# Binder edits at the interface with flagellar protein FlgN

The target is the flagellar protein FlgN from Geovibrionaceae.

Target sequence: MDRFRNLLDILKSQCELYSELASVMAIEKETVARWNVDDTLELTKRKDTLVYKEKLLEEARRTIIKKISMDEGRDDMSLTDIIALMDEDGLKREFNQVRTDLKNVMHRLNDENLALKILYRTNIGLVNDFFDRLGITAGSTYGTHGKSRGVNSLLDKRG

Starting minibinder sequence: MKDFELAELISSTNREFRKFLELIEKYAFKFAKVYAEPDDSFEKLVKELTEEEILMVEQIIKYLKKHFGKSKEAQLAIEFFEELVEKAKKR

The two are predicted to dock like this:
Amino acid sequence: MDRFRNLLDILKSQCELYSELASVMAIEKETVARWNVDDTLELTKRKDTLVYKEKLLEEARRTIIKKISMDEGRDDMSLTDIIALMDEDGLKREFNQVRTDLKNVMHRLNDENLALKILYRTNIGLVNDFFDRLGITAGSTYGTHGKSRGVNSLLDKRG
Amino acid sequence: MKDFELAELISSTNREFRKFLELIEKYAFKFAKVYAEPDDSFEKLVKELTEEEILMVEQIIKYLKKHFGKSKEAQLAIEFFEELVEKAKKR
């Protein structure tokens, strides 16, 4: 019983975290469309933090599922298998709801990610077109020493 | 496998943003090294700059000032882009 509640709590926390990720990505679309580099940079740092937290929750989920599976003398039980062990209709309903919520929010994350990639590629194209009109191309070669430190240093320091 | 896929999915857009920043920096510093005096090409650019391009250039200026404000090369690019935006807004 306690292990089922612990699993449900982890799944709810994952759902909340995925929803936060989707919300951050929705805001990121706005800052990218407005060319707001500083706000976009802060949102990418926020996404990195949330991805790290997700790894911790996923490890916890796998650990508790392993413990439940060992108690039943089985390997790698699915969430469906675990729900079938439950006697209480209220608990089953909560698990089925969170499973549906997780499926929906993962679909939203895929949609937000695709929309963001399109926006970034569109903006990169505009930058290329602008500098082409100035007579500058990315392929031009001349000695530019040590000029990448600013951008890469900022991104590298985020761990 | 599920967490591997999610982490890669999320970090892929962060890589696109990083590519965007690197491209801005590379172009701005290349421009600073090859910039010549304003001519017909500059005045044509002033006339043709779109509203979205004006916004883009304003943000490039802001980024360069914040992160490369002490660089002589960046200062040359900033001065050019500031003149471009000023004239484009007055057209």

All structures and binding outcomes described here are computed predictions, with no measurements behind them.

## Binder helices 1 and 3 around target Trp35 and Ile124

The first mutant adds Leu23Gln + Met56Trp to the template, meaning the best design so far, here the starting sequence. On this prediction, the pair would make binding much weaker. On binder helix 1, Gln23 only grazes target Ile124, against which the leucine rests. On helix 3, Trp56 keeps the methionine's contacts with target Trp35, Val127 and Phe130 but loses Leu126. A rigid indole may fit this hydrophobic patch poorly, although the two edits are not separated.

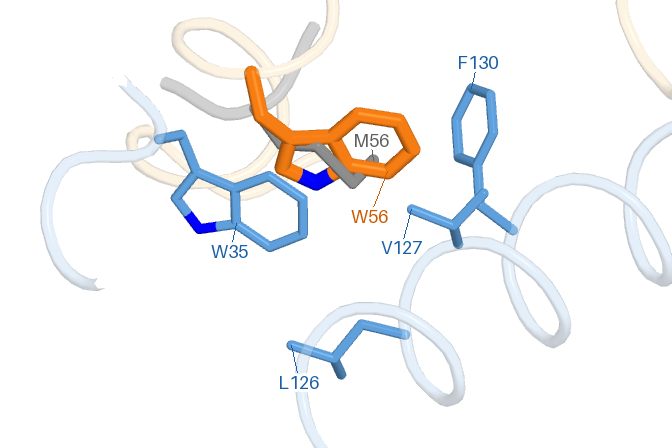
Met56Trp, with the old side chain in gray, the new one in orange, and target Trp35, Leu126, Val127 and Phe130 in blue. Dashes in these pictures mark polar contacts in a single prediction; the discussion ignores those that don't recur across predictions.

Leu23Ala alone seems not to matter for predicted binding, and the template is kept. The alanine gives up target Ile124 and just brushes Val127. The leucine therefore appears dispensable, which points to Trp56 as the likelier problem in the preceding mutant without clearing the polar glutamine.

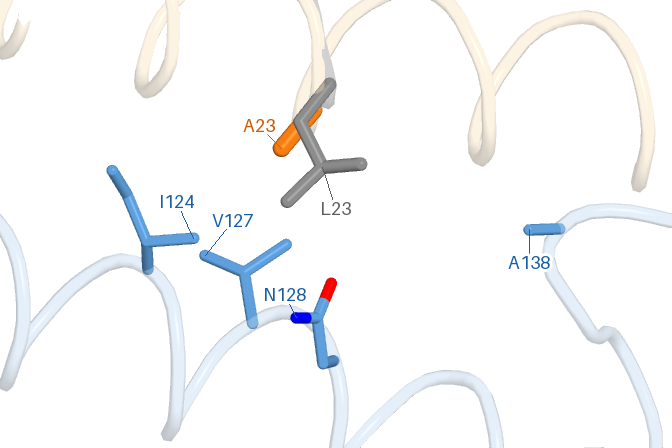
Leu23Ala beside target Ile124, Val127, Asn128 and Ala138.

Predicted affinity after Glu52Arg + Lys62Leu is reduced, and neither edit is retained. Binder Glu52 touches target Leu126 and hydrogen-bonds to Trp35, whereas Arg52 keeps only Leu126. Binder Leu62 loses the lysine's marginal contact with target Asp38. The charge reversal or added bulk at position 52 may be responsible, but the leucine could also contribute.

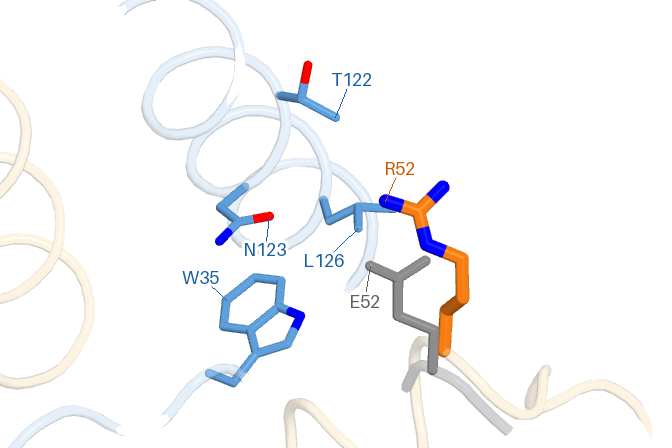
Glu52Arg with target Trp35, Thr122, Asn123 and Leu126.

With Gln59Asn, computed affinity improves over the template, and this mutant replaces it. Both amides lie against target Trp35, but asparagine is one methylene shorter, and the binder settles into a different position. Binder Leu6, Phe31 and Ala36 gain contacts with target Leu21, Leu155 and Ser153, respectively, while binder Asp3 and Glu52 lose packing against target Glu58 and Trp35. The benefit may come from this overall reseating, since the local partner is unchanged.

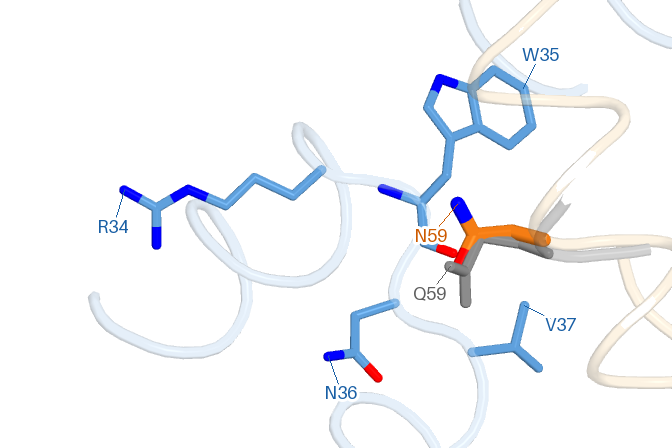
Gln59Asn next to target Arg34, Trp35, Asn36 and Val37.

## The long face of binder helix 1 and the patch at target Phe130

Thr13Ala + Val57Leu would, as modelled, make binding stronger, and both edits enter the template. Binder Ala13 gives up the threonine's hydrogen bond to target Lys47 and sits only lightly against Asn113, Leu116 and Lys117. Binder Leu57 meets target Phe130, as the valine does. New hydrogen bonds join the backbone of binder Leu9 to target Asn113, and binder Asn59 to the backbone of target Trp35. A smaller residue at position 13 may let the helix seat better, or leucine may fill the space beside Phe130 better. Neither edit can be credited alone.

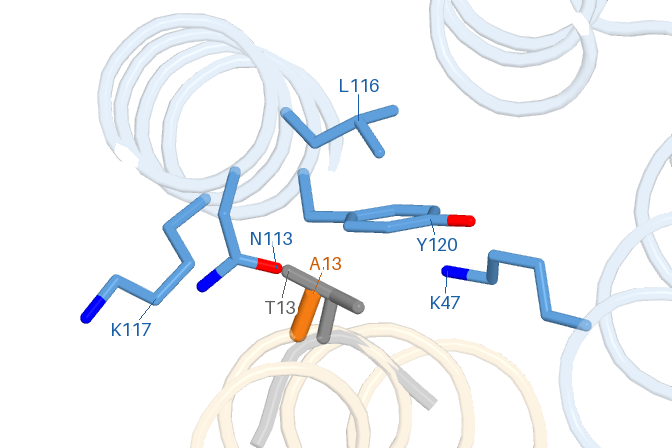
Thr13Ala among target Lys47, Asn113, Leu116, Lys117 and Tyr120.

Phe17Lys seems to hurt predicted binding severely and is discarded. The binder's phenyl ring spans target Val37, Thr40, Leu41, Thr44 and Tyr120. Lysine still reaches the threonines and the tyrosine but loses the aliphatic Val37 and Leu41. The likely cost is that a narrow, charged side chain replaces a broad, nonpolar one in a largely hydrophobic site, with no salt bridge to compensate.

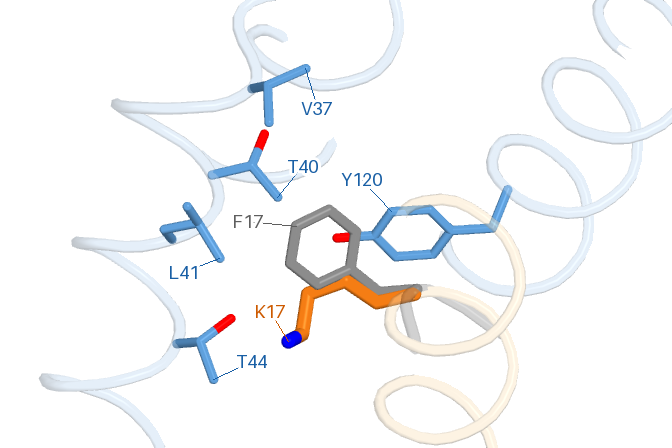
Phe17Lys with target Val37, Thr40, Leu41, Thr44 and Tyr120.

Expected affinity after Leu6Pro + Glu52Gln is essentially unchanged, so the template stands. Binder Pro6 keeps target Tyr18 and Glu54 but loses Leu21 and Val51. Proline usually disrupts helices and may be tolerated here because it lies near the start of one. Binder Gln52 stays against target Leu126 without the hydrogen bond to Trp35, so loss of that bond is unlikely to explain the earlier Arg52 mutant by itself.

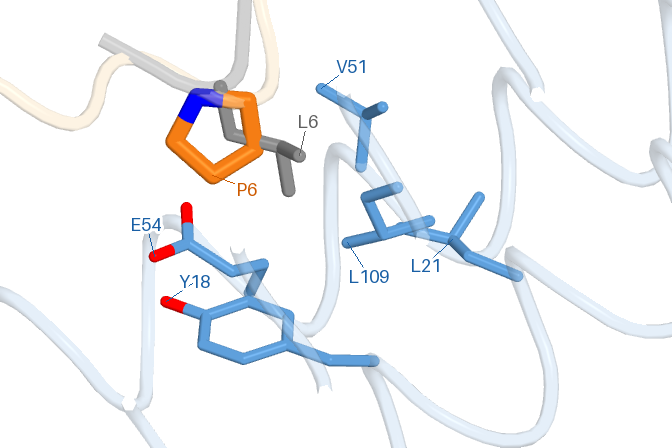
Leu6Pro near target Tyr18, Leu21, Val51, Glu54 and Leu109.

With Met56Ile, modelled affinity falls far below that of the template, which keeps its methionine. Binder Met56 bridges target Trp35, Val127 and Phe130, but isoleucine reaches only Trp35. The binder also shifts, and its Phe17 and Tyr27 lose target Val37 and Ala138, respectively. This single edit suggests that hydrophobicity is not enough at position 56, and that the site suits methionine's long, flexible, unbranched chain.

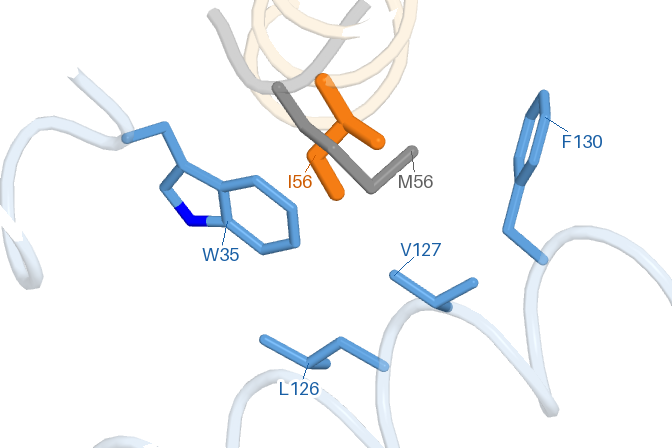
Met56Ile facing target Trp35, Leu126, Val127 and Phe130.

## Interface margins and polar contacts

Val34Thr + Lys62Ala would leave binding about the same on this prediction, and the pair is not carried forward. Binder Thr34 loses the valine's contact with Ile136 in a target loop, and binder Ala62 loses the lysine's slight contact with target Asp38. Neither new residue engages the target consistently, so both original contacts appear to contribute little.

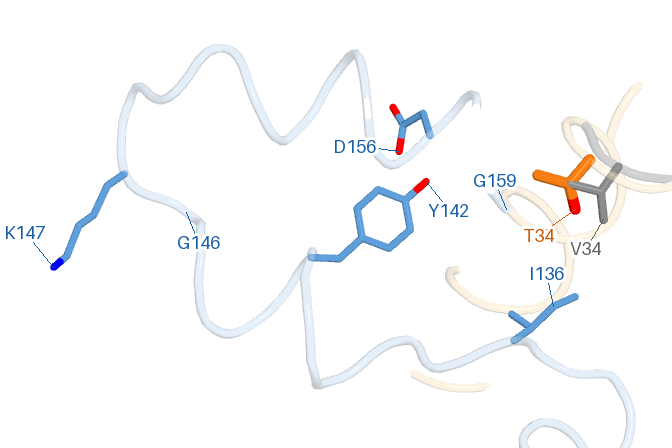
Val34Thr with target Ile136, Tyr142, Gly146, Lys147, Asp156 and Gly159.

Phe81Ile appears to have little effect on computed binding, and the template is unchanged. On binder helix 4, Phe81 lies against target Phe131, which the smaller isoleucine only skims. This aromatic pairing seems to be a secondary contact, much less sensitive than those of nearby target residues with binder Met56.

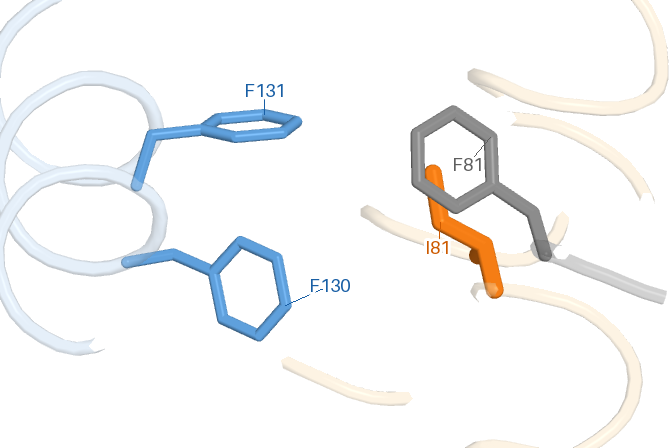
Phe81Ile beside target Phe130 and Phe131.

Predicted affinity after Met1Phe + Glu16Lys is greatly reduced, and the mutant is set aside. Binder Glu16 forms a salt bridge with target Arg121. Lys16 still lies along target Lys117 and Tyr120 but places a positive charge close to that arginine. Turning attraction into repulsion is a plausible cause, although binder Phe1 also loses the methionine's contact with target Met106.

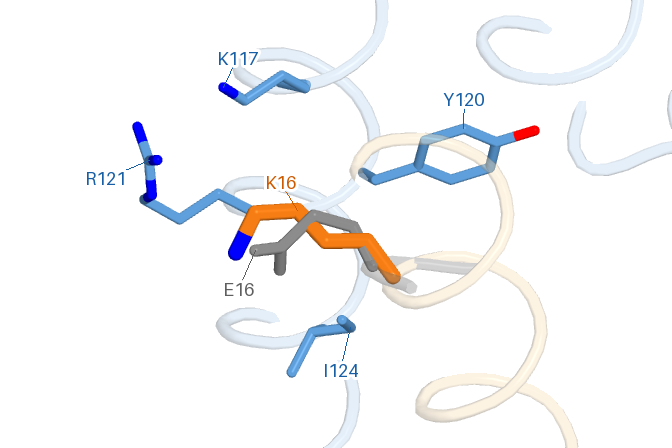
Glu16Lys with target Lys117, Tyr120, Arg121 and Ile124.

Ser12Thr + Phe80Met retains roughly the template's computed affinity and is not adopted. Binder Thr12 preserves the serine's hydrogen bond to target Asn113 and adds contact with Lys117. Binder Met80 grazes target Leu134, whereas the template's Phe80 has no consistent partner. These small additions bring no evident benefit.

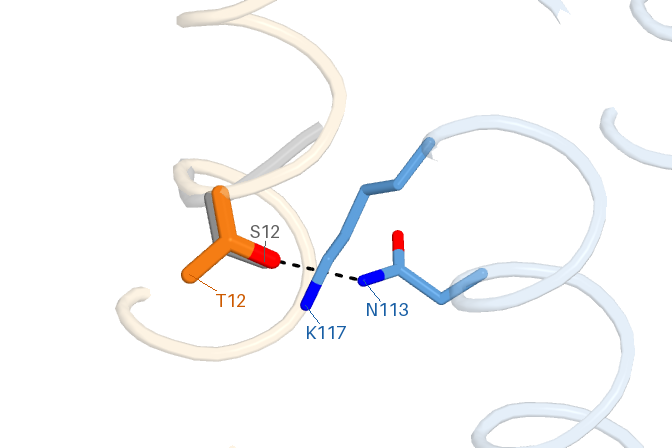
Ser12Thr next to target Asn113 and Lys117.

As modelled, Tyr27Trp + Tyr35Gln would make binding little different, and the template stays. Binder Tyr27 lies across target Val127, Asn128, Phe131 and the loop from Ile136 to Ala138, hydrogen-bonding to Asn128 and the Ala138 backbone. Trp27 keeps only Phe131. Binder Gln35 lightly touches target Val151 and Leu154, where the tyrosine it replaces makes no lasting contact. The contacts do not explain why so extensive a loss is tolerated.

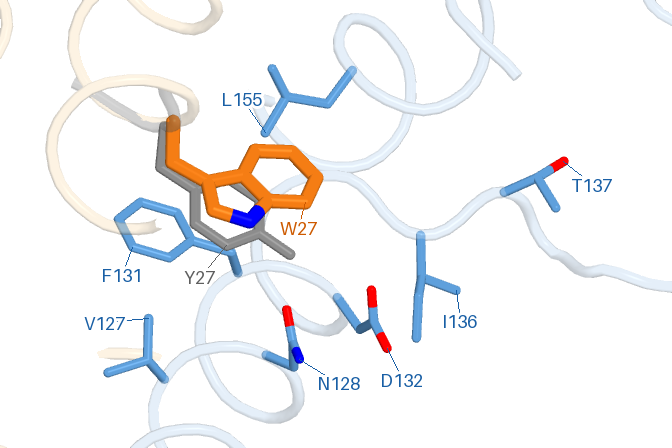
Tyr27Trp among target Val127, Asn128, Phe131, Asp132, Ile136, Thr137 and Leu155.

Glu16Ile + Asn59Gln seems to hurt predicted binding badly and is dropped. Binder Ile16 still touches target Lys117, Tyr120 and Arg121 but cannot form the salt bridge. Binder Gln59 remains against target Trp35 without the hydrogen bond to its backbone. Both mutants lacking Glu16 fare poorly, consistent with a preference for negative charge there. Each carries a second edit, however, and this one reverses an earlier favorable change.

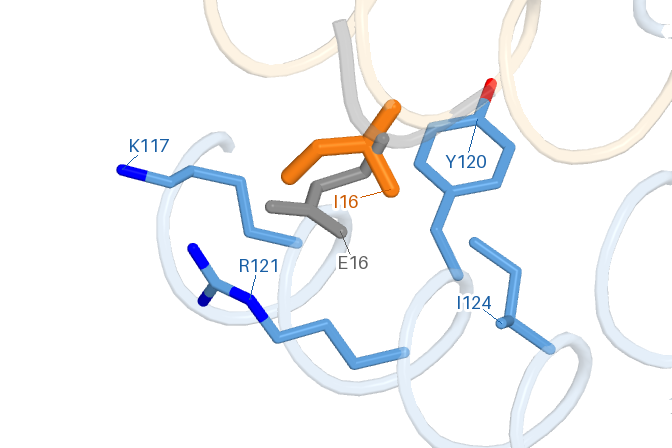
Glu16Ile with target Lys117, Tyr120, Arg121 and Ile124.

## Nonpolar surfaces around target Trp35, Val37 and Leu21

Computed affinity after Met56Leu + His67Phe is sharply reduced, and neither edit is kept. Binder Leu56 touches target Trp35, Leu126 and Phe130 but misses Val127. Binder Phe67 trades the histidine's hydrogen bond to target Asp38 for packing against Val37 and Leu41. The binder moves, and its Phe17 loses those same residues. Phe67 may be competing with Phe17, or branched leucine may substitute poorly for methionine, as isoleucine does.

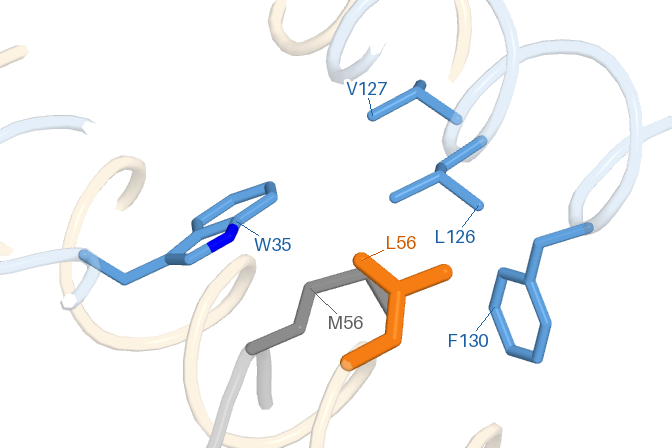
Met56Leu facing target Trp35, Leu126, Val127 and Phe130.

With Lys19Tyr + Phe20Leu, predicted affinity improves, and the mutant becomes the template. Binder Tyr19 rests against target Ile124, which the lysine hardly reaches. Binder Leu20 keeps target Trp35, Asn123 and Ile124 while releasing Val37 and Val127. Elsewhere, binder Ser12 and Phe81 gain contacts with target Lys117 and Phe130, and binder Glu52 loses its hydrogen bond to target Trp35. Better coverage of Ile124 or an easier fit for the smaller residue at position 20 could explain the gain, but neither edit is tested alone.

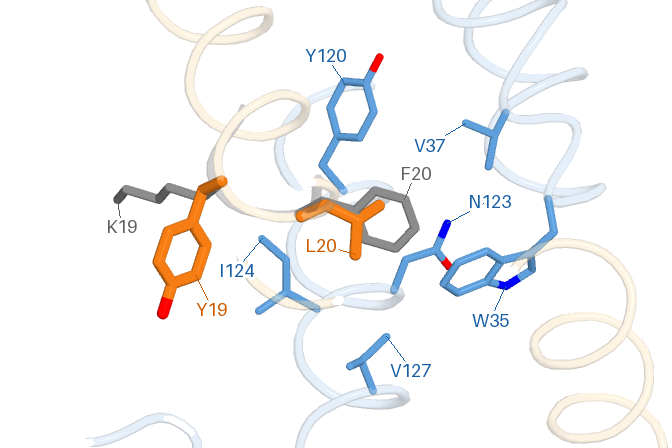
Lys19Tyr + Phe20Leu with target Trp35, Val37, Tyr120, Asn123, Ile124 and Val127.

On this prediction, Ile10Leu + Asn59Gln would make binding weaker, so the template is retained. Binder Leu10 keeps target Leu21, Met25 and Val51 but loses Lys47, while binder Gln59 touches target Trp35 as the asparagine does. Binder Asn14 also loses its packing against target Thr44 and its hydrogen bond to Asp48, and binder Phe17 loses target Val37. The altered branching at position 10 may disturb helix 1. However, glutamine is already the less favored residue at position 59 and could account for the decline.

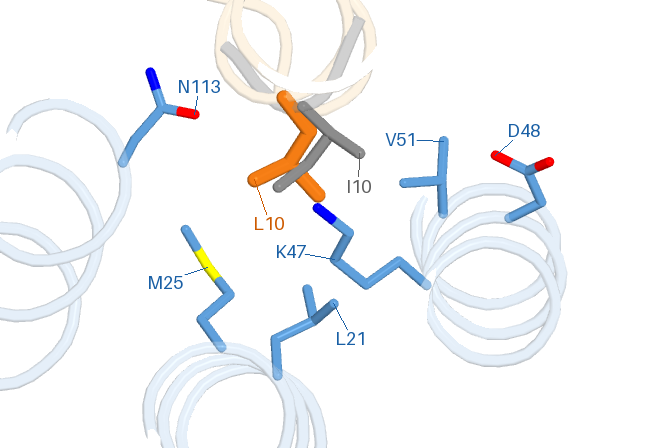
Ile10Leu among target Leu21, Met25, Lys47, Asp48, Val51 and Asn113.

## The whole interface

The best design overall is the template produced by Lys19Tyr + Phe20Leu. It carries Thr13Ala + Lys19Tyr + Phe20Leu + Val57Leu + Gln59Asn relative to the starting sequence. It is predicted to bind far better than the start, and its interface is modelled with confidence.

Final minibinder sequence: MKDFELAELISSANREFRYLLELIEKYAFKFAKVYAEPDDSFEKLVKELTEEEILMLENIIKYLKKHFGKSKEAQLAIEFFEELVEKAKKR

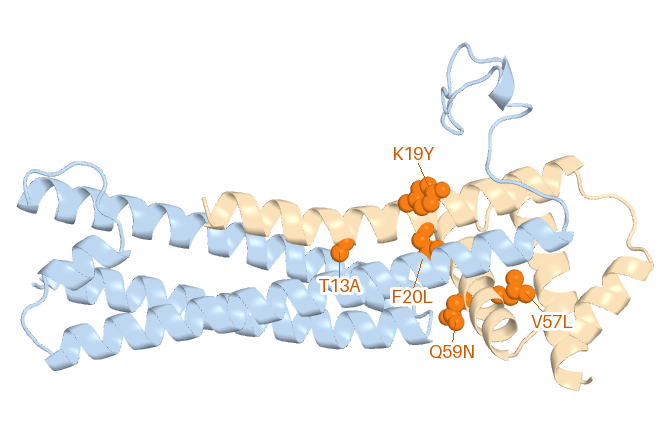
The final complex, with the target in pale blue, the binder in pale orange, and side chains that differ from the start as orange spheres.

The predictions favor a binder anchored by Phe17 on helix 1 and Met56 on helix 3, each supported by a single-edit mutant. Position 17 suits a broad, nonpolar side chain covering target Val37, Leu41 and Tyr120. Position 56 suits a flexible, unbranched one that reaches target Trp35, Val127 and Phe130 together. A single edit also favors the shorter amide, asparagine, at binder position 59 beside target Trp35.

On the less direct evidence of paired edits, the predictions favor an acidic residue at binder position 16, opposite target Arg121. They also favor the binder's small Ala13 together with Leu57, and its Tyr19 together with Leu20 around target Ile124. Binder positions 6, 12, 27, 34, 35, 80 and 81 tolerate the replacements tried without gain, as do positions 23 and 62 with alanine and position 52 with glutamine.

The changes to avoid, on these predictions, are lysine at binder position 17, branched or bulky replacements at 56, loss of the negative charge at 16, a return to glutamine at 59 and, less certainly, arginine at 52.